The target was the type VI secretion system tube protein Hcp.

Target sequence: MSFSVIYAARKTIVKVDQEDLKGVQSIEFTVTRNVIRRSSTGSDEAPAISYGKLEVLGKIKVLSSSPTLDQKLLAEEIEPFQIMVQITTGEGQTVTITFHECVIESKQLEMEANNVAVSVYNFSATKVEITT

Starting binder sequence: SPLYREALAALSPDLRRIYLTAFDVLAAEYPVEEEVDEETGSVTHHLGPNEFRTDLNNRITIFLDPADQ

Predicted starting complex, target first:
Amino acid sequence: MSFSVIYAARKTIVKVDQEDLKGVQSIEFTVTRNVIRRSSTGSDEAPAISYGKLEVLGKIKVLSSSPTLDQKLLAEEIEPFQIMVQITTGEGQTVTITFHECVIESKQLEMEANNVAVSVYNFSATKVEITT
Amino acid sequence: SPLYREALAALSPDLRRIYLTAFDVLAAEYPVEEEVDEETGSVTHHLGPNEFRTDLNNRITIFLDPADQ
């Protein structure tokens, strides 16, 4: 009798473009559909986008901080980037969640009671998708 | 649970699909443990090393283990 060995490879990959992030504790996000009202006032906030624009808003929490995300926040020119979260199960199944055209909007620093700092990066994206 | 159904219904269609897709893949391999916080209205599913939380506020939180990164 031969036994099959189930290989439990619990691997999480978080990437900004092609660069791995480490120390990611959580990612929180919402997706809403903006309805752009036709404005009769001509005020300065109306984008050119019509009905059905998707808006993704998220928070990514990182132990200490992320030099990669700090660079994105502080860049003089805004270049949208991709965030990818890939979870691989022990049997090799994958779940990949990808945020497209991300921009870092802000950063907060949180200090925990044990002197461990956590950085919270708020981001927006134009699309989020899941693939398996 | 009834709270899970309410939280799931409160998600936008895109978020609901993401939650259910991740849930289906992970629950096929890992036992599902459900934790309900009635004070906040949140539901957390423990699916192996990862936790997926949803609540009545149209959002998903994915908790990751930094040690697996």

All structures and outcomes reported here were predicted by computation, and none was measured.

The first variant introduced E29P, N58Q and R59K into the binder. Glu29 had hydrogen-bonded to target Thr89, Gly90 and Glu91, and Asn58 to target Thr30 and Val31, while Arg59 lay against target Glu28. Predicted binding deteriorated sharply, and no reliable complex emerged. Proline may have disturbed the binder's second helix while removing the glutamate's hydrogen bonds.

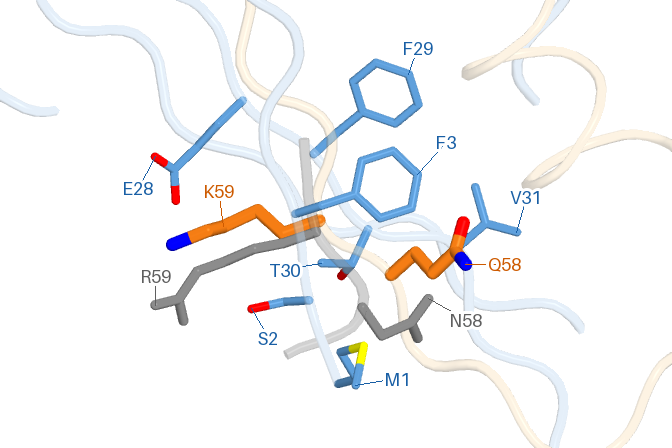
N58Q and R59K near target Glu28 to Val31, with old side chains in gray, new ones in orange and target residues in blue. Only one of the repeated predictions is pictured each time, with dashes for its possible hydrogen bonds; a bond that most other predictions lack is treated as absent in the text.

The next variant combined L26A, R59A, I60L and P66D. Binder Leu26 had grazed target Ile87 and Thr89, Arg59 met target Glu28, Ile60 paired its backbone with target Phe29, and Pro66 touched target Gly23, Gln25 and Leu63. In short, much worse binding was predicted. The binder could not be placed with confidence, leaving the cause unresolved.

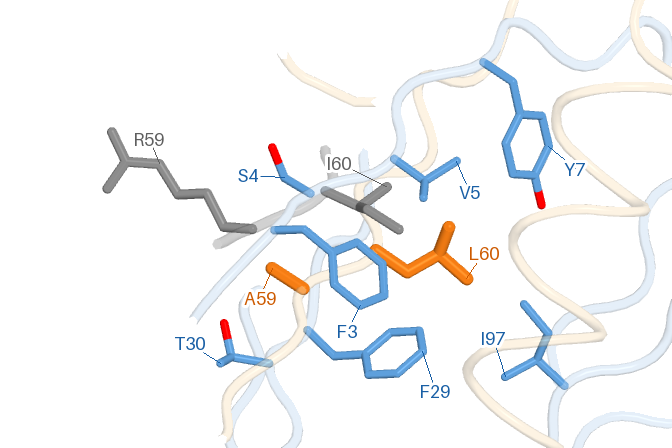
I60L and R59A near target Phe29, Thr30 and Ile97.

N58L, I62F and L64A altered the binder's fourth strand and the loop before it. Asn58 had hydrogen-bonded to target Thr30 and Val31, Ile62 rested on target Phe29, and Leu64 on target Thr12 and Val24. The mutations severely compromised predicted affinity, with no dependable binding mode. Lost polar bonds, crowding at position 62 or a gap at 64 could each have contributed.

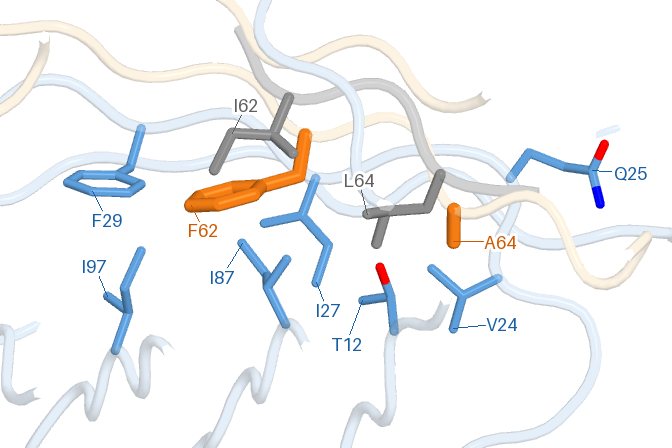
I62F and L64A near target Thr12, Val24, Ile27 and Phe29.

L15I, N50S, F52Y and F63H followed. Binder Leu15 had contacted target Phe29 to Val31, Asn50 and, faintly, Phe52 met target Ile87, and Phe63 lay on target Ser26. Modelled binding weakened greatly. The binder shifted, bringing its Ile15 onto target Val31 to Arg33 and Leu54, and its His63 into a hydrogen bond with target Glu28. Binder Ile18 left target Phe29 and Val128, a loss of hydrophobic contact that may have gone uncompensated.

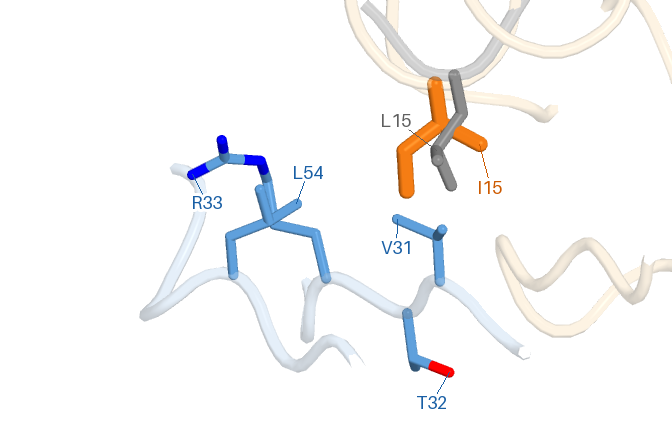
L15I with target Val31, Thr32, Arg33 and Leu54, the old binder overlaid on the variant's pose.

Another variant carried L15V, I18T, A22I and F52H. Binder Leu15 and Ile18 had shared target Phe29, with Ile18 also reaching target Ile97, Val128 and Ile130; Ala22 and Phe52 made only marginal contact. The prediction, in brief, was far worse binding. No credible complex was obtained, and polar threonine plausibly suited this hydrophobic patch poorly.

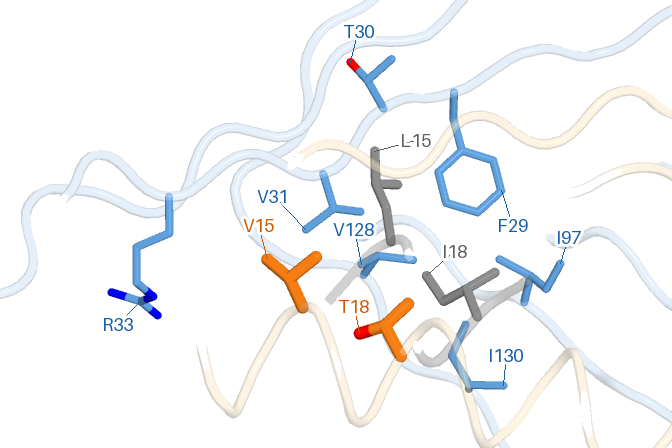
I18T and L15V near target Phe29, Val31, Ile97, Val128 and Ile130.

L15W, E29D and F63P replaced binder residues that had touched target Phe29 to Val31, Thr89 to Glu91, and Ser26, respectively. Together they cut predicted affinity steeply and left the binder's position uncertain. Proline fits poorly within a β-strand, although the bulk of tryptophan or the shorter reach of aspartate may also have mattered.

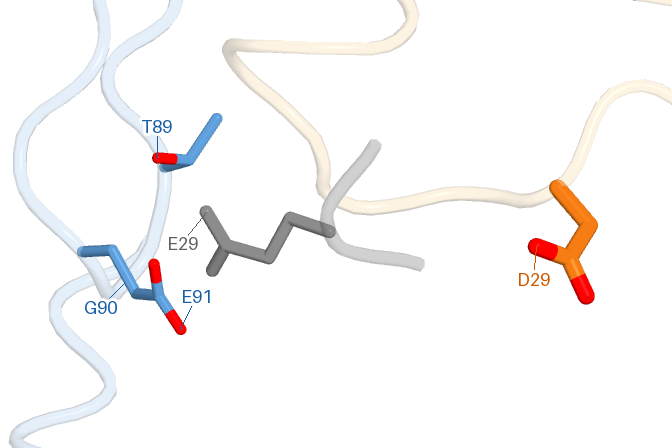
E29D, overlaid on the parent's pose, beside target Thr89, Gly90 and Glu91.

I18L, E29Q, P66A and D68R were made together. Binder Ile18 had occupied the patch around target Ile97, Glu29 bonded to target Thr89 to Glu91, Pro66 lay by target Gln25, and Asp68 met target Arg10 and Thr12. Computed binding deteriorated markedly, without a trustworthy complex. Repulsion between the new arginine and target Arg10 was one possible cause.

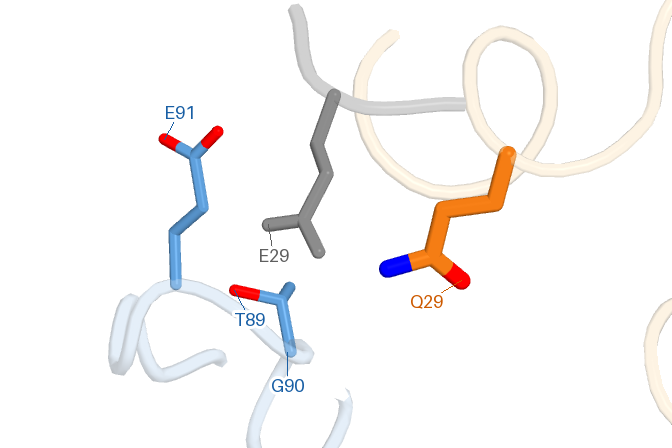
E29Q, superimposed on the parent's pose, with target Thr89 to Glu91.

The next set comprised L26V, P49V, F52M and R59K. Binder Leu26 and Phe52 had brushed target Ile87, while Pro49 touched target Arg10 and Arg59 target Glu28. Much poorer binding was again predicted. No well-defined complex resulted, and the original contacts did not explain so large an effect.

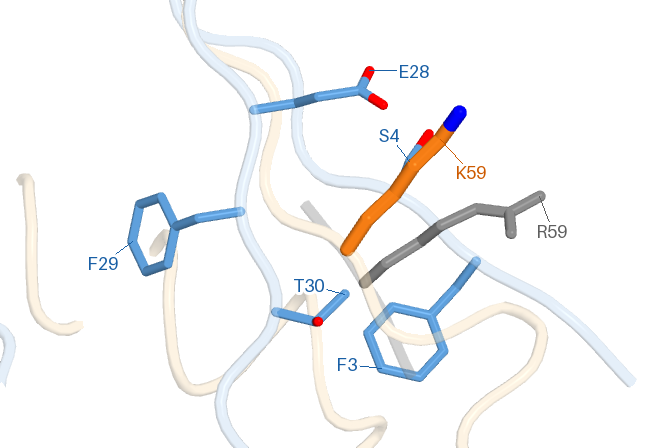
R59K near target Glu28, Phe29 and Thr30.

L15E, P49A, L64M and Q69Y came next. Binder Leu15 had covered target Phe29 to Val31, Pro49 met target Arg10, and Leu64 and Gln69 both touched target Thr12 and Val24. The mutations reduced predicted affinity, so the starting design remained the parent sequence. Binder Met64 gained contact with target Ile27 and Tyr69 with target Leu63, while Ala49 scarcely reached target Arg10. Binder Glu15 hydrogen-bonded to the backbone of target Val31 but lost target Phe29, suggesting that a charged group substituted poorly for leucine.

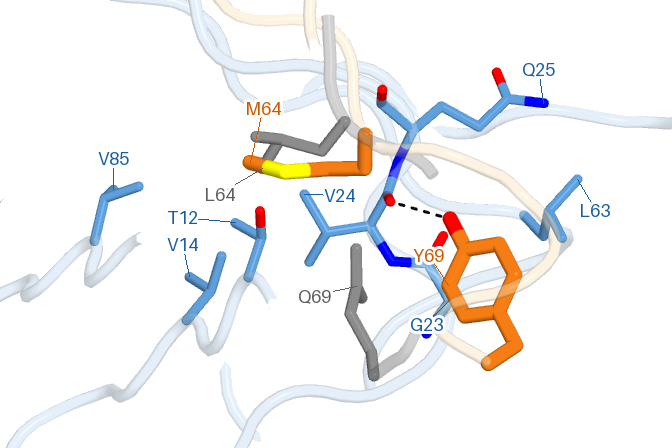
L64M and Q69Y near target Thr12, Gly23, Val24, Gln25 and Leu63.

A further variant combined L15M, A22L, D68H and Q69H. Binder Leu15 had lain on target Phe29 to Val31, Ala22 just reached target Val95 and Ile130, and Asp68 and Gln69 held the tail against target Thr12 and its surroundings. Predicted binding improved, and this variant became the parent sequence. Binder Met15 preserved the leucine's contacts, Leu22 settled against target Val95, Ile97 and Ile130, and the histidines largely disengaged. Better hydrophobic filling at position 22 was a plausible explanation, though it was not tested alone.

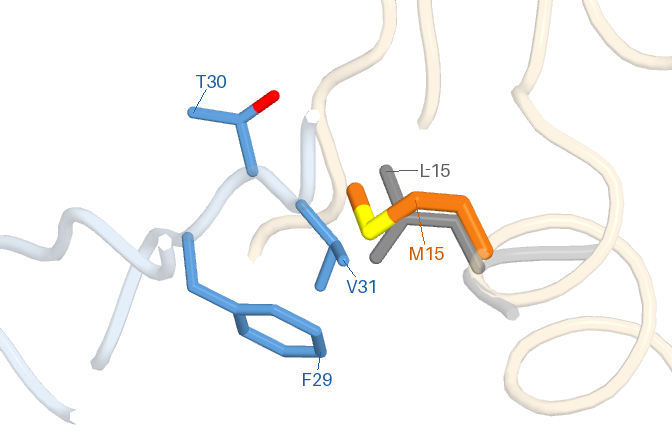
L15M beside target Phe29, Thr30 and Val31.

M15F, V25A, I60M and F63I were then introduced. Binder Met15 and Ile60 had both touched target Phe29, Val25 met target Val95, and Phe63 target Ser26. In short, far weaker binding was expected. Binder Phe15 and Met60 retained target Phe29, but Ala25 and Ile63 made only glancing contact. The binder moved and its Leu22 lost target Ile97 and Ile130, so poorer seating of the helix probably contributed.

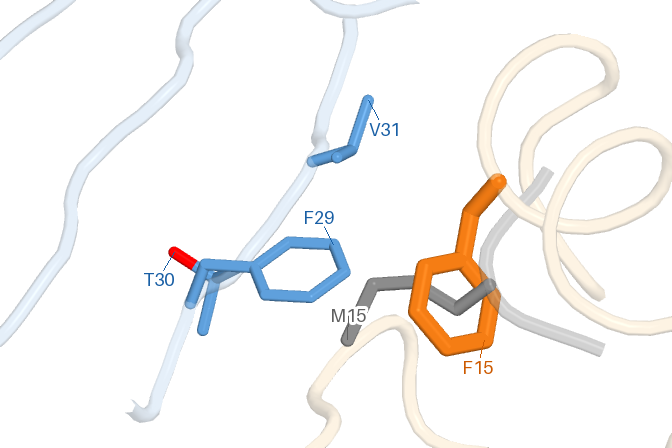
M15F beside target Phe29, Thr30 and Val31.

Another variant contained D14W, L22K, F52H and N58L. Binder Asp14 had skimmed target Val31, Arg33 and Leu54, Leu22 filled the patch at target Ile97, Phe52 touched target Ile87, and Asn58 bonded to target Thr30 and Val31. The mutations heavily compromised modelled affinity, and no reliable arrangement was found. Burying lysine among hydrophobic residues was probably costly, as may have been removing the asparagine's amide.

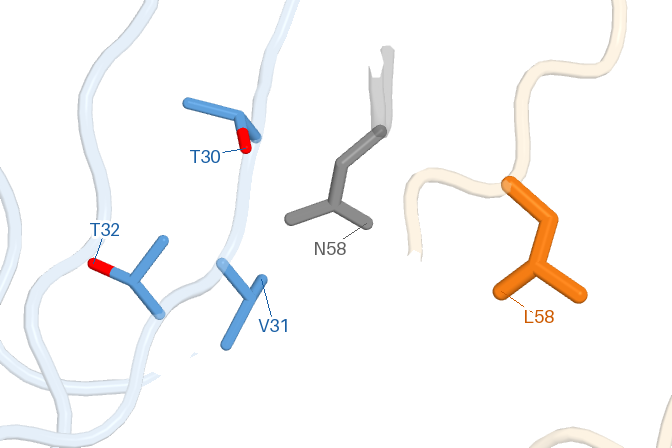
N58L, overlaid on the parent's pose, with target Thr30, Val31 and Thr32.

L26K, Y30R and R59S followed. Binder Leu26 had lightly touched target Ile87 and Thr89, Tyr30 leaned on target Thr89 and bonded to the Gly90 backbone, and Arg59 met target Glu28. Predicted binding fell steeply, with no convincing complex. Placing positive charge near target Ile87 while removing it beside the target's acidic Glu28 may have been unfavorable.

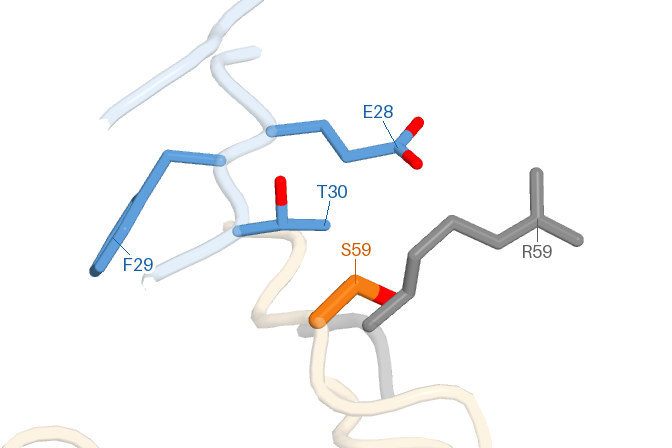
R59S near target Glu28, Phe29 and Thr30.

The next variant carried M15L, I60V, F63R and P66F. Binder Met15 had contacted target Phe29 to Val31, Ile60 paired with target Phe29, Phe63 lay on target Ser26, and Pro66 had no persistent partner. The prediction was better binding, and the variant became the parent sequence. The binder's strand slid by two residues, pairing Val60 with target Val31 and placing Arg63 against target Glu28. Binder Leu15 now met target Val31 and Thr32, and Asp14 formed a salt bridge with target Arg33. Binder Phe66 covered target Thr12 and Val24 to Ile27, with a backbone bond to target Gln25. Aromatic burial and complementary charges may jointly have favored this alignment.

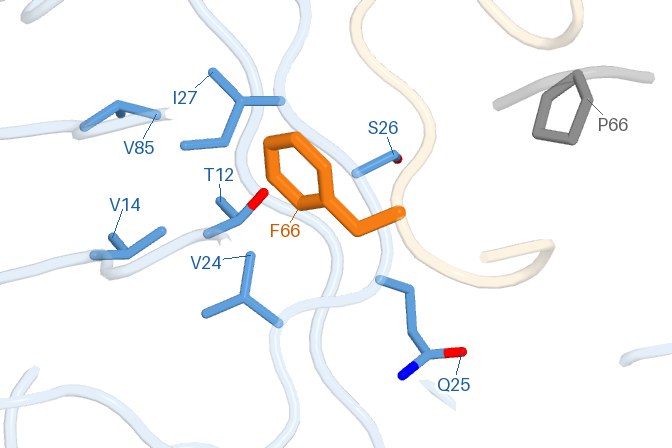
P66F with target Thr12, Val24 to Ile27 and Val85, the old binder overlaid on the variant's pose.

V25S, Y30Q, V60I and I62Y were applied next. Binder Val25 had touched target Gln93 and Val95, Tyr30 grazed target Arg10, and Val60 and Ile62 paired with target Val31 and Phe29. The mutations greatly lowered predicted affinity. Strand pairing survived, but binder Ser25 kept only target Val95, and binder Glu29 lost a salt bridge with target Arg10 and approached the like-charged target Glu91. These changes around the helix end may have accounted for part of the decline.

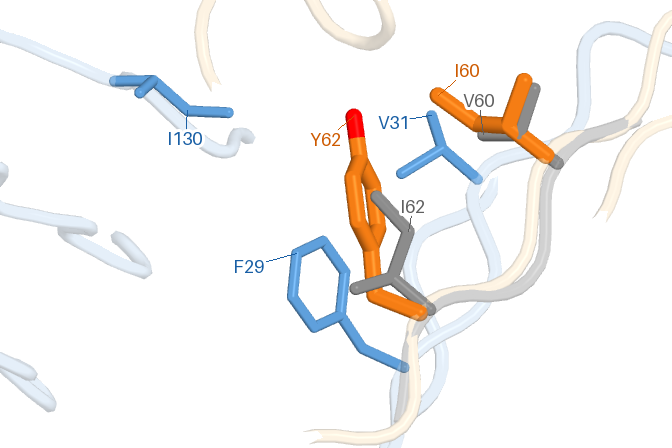
I62Y and V60I near target Phe29, Val31 and Ile130.

S12A, P13V, I18V and L22M altered the binder's second helix and the preceding loop. Ser12 and, marginally, Pro13 had touched target Tyr51, Ile18 met target Ile130, and Leu22 target Val95 and Ile97. Computed binding deteriorated sharply. Binder Ala12 added target Arg33, Val18 kept target Ile130, and Met22 exchanged target Val95 for Phe29 and Ile130. These contacts offered no clear explanation.

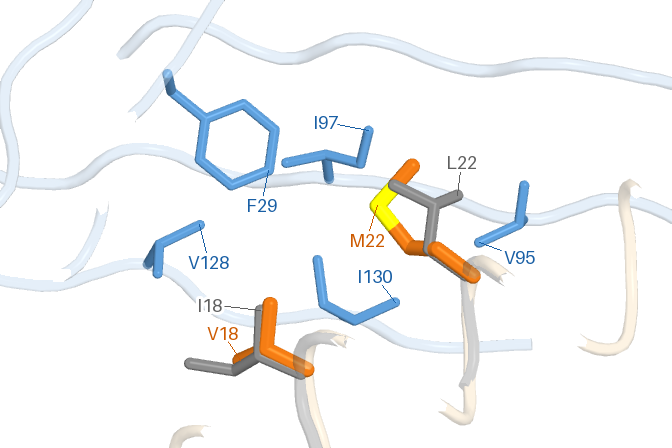
L22M and I18V near target Phe29, Val95, Ile97, Val128 and Ile130.

L26F, H68D and H69Q changed binder residues with little part in the interface: Leu26 and His68 had no lasting contact, and His69 only brushed target Arg10. In brief, stronger binding was predicted, and the mutations were carried forward. Binder Phe26 and Phe66 both gained contact with target Ile87, while the restored Asp68 and Gln69 added none. Fuller burial of that isoleucine was the likeliest reason, although L26F was not tested alone.

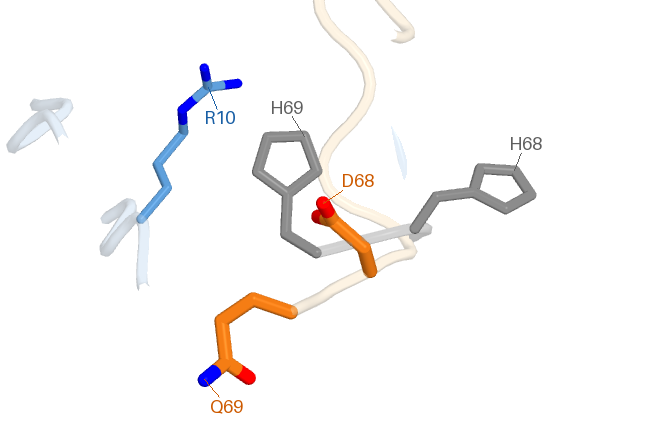
H69Q and H68D with target Arg10.

N58R, T61I, L64P and F66V were then combined. Binder Asn58 and Leu64 had made backbone bonds with target Arg33 and Ile27, Thr61 hydrogen-bonded to target Thr30, and Phe66 lay among target Thr12, Val24 to Ile27, Val85 and Ile87. The mutations severely compromised predicted affinity. The binder adopted a different pose without those bonds, and its Val66 found no stable partner. Proline's lack of a backbone NH and the loss of the aromatic ring probably both contributed.

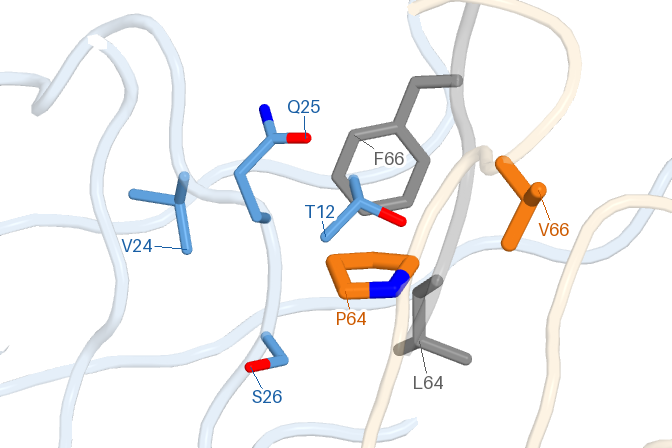
F66V and L64P with target Thr12 and Val24 to Ser26, the old binder overlaid on the variant's pose.

The best design overall was the variant that introduced L26F, H68D and H69Q. It differed from the start by A22L, L26F, I60V, F63R and P66F, and was predicted to bind far better, with a confidently modelled interface.

Final binder sequence: SPLYREALAALSPDLRRIYLTLFDVFAAEYPVEEEVDEETGSVTHHLGPNEFRTDLNNRVTIRLDFADQ

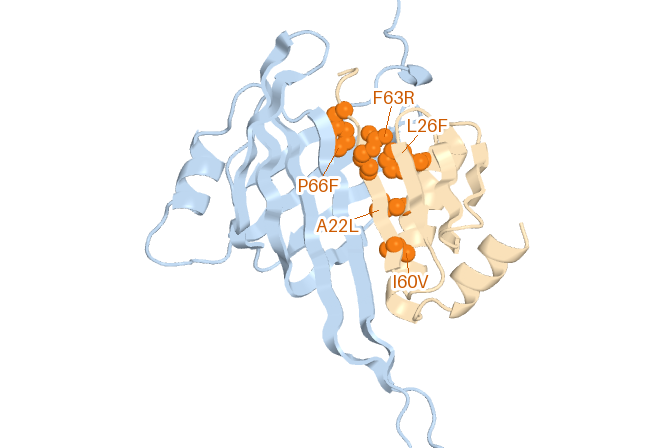
The final complex, with the target in pale blue, the binder in pale orange and side chains that differ from the start as orange spheres.

The predictions favored a binder that paired with the Hcp strand from Gln25 to Arg33, using the backbones of binder Asn58, Val60, Ile62, Leu64, Phe66 and Ala67. Along this binder segment they favored aliphatic side chains at 60, 62 and 64, hydrogen-bonding ones at 58 and 61, arginines at 59 and 63, and an aromatic ring at 66. On the binder's helix, hydrophobic Leu15, Ile18, Leu22, Val25 and Phe26 covered target Phe29, Val31, Ile87, Val95, Ile97 and Ile130. Polar contacts flanked them, from binder Asp14 to target Arg33, binder Glu29 to target Gly90, and binder Tyr30 to target Arg10.

Because mutations always came in groups, the features to avoid could only be inferred. The predictions disfavored variants with proline within the pairing strand or at binder position 29, polar or charged side chains on the helix's hydrophobic face, aromatic residues at binder positions 15 or 62, or replacements of binder Asn58 or Arg59.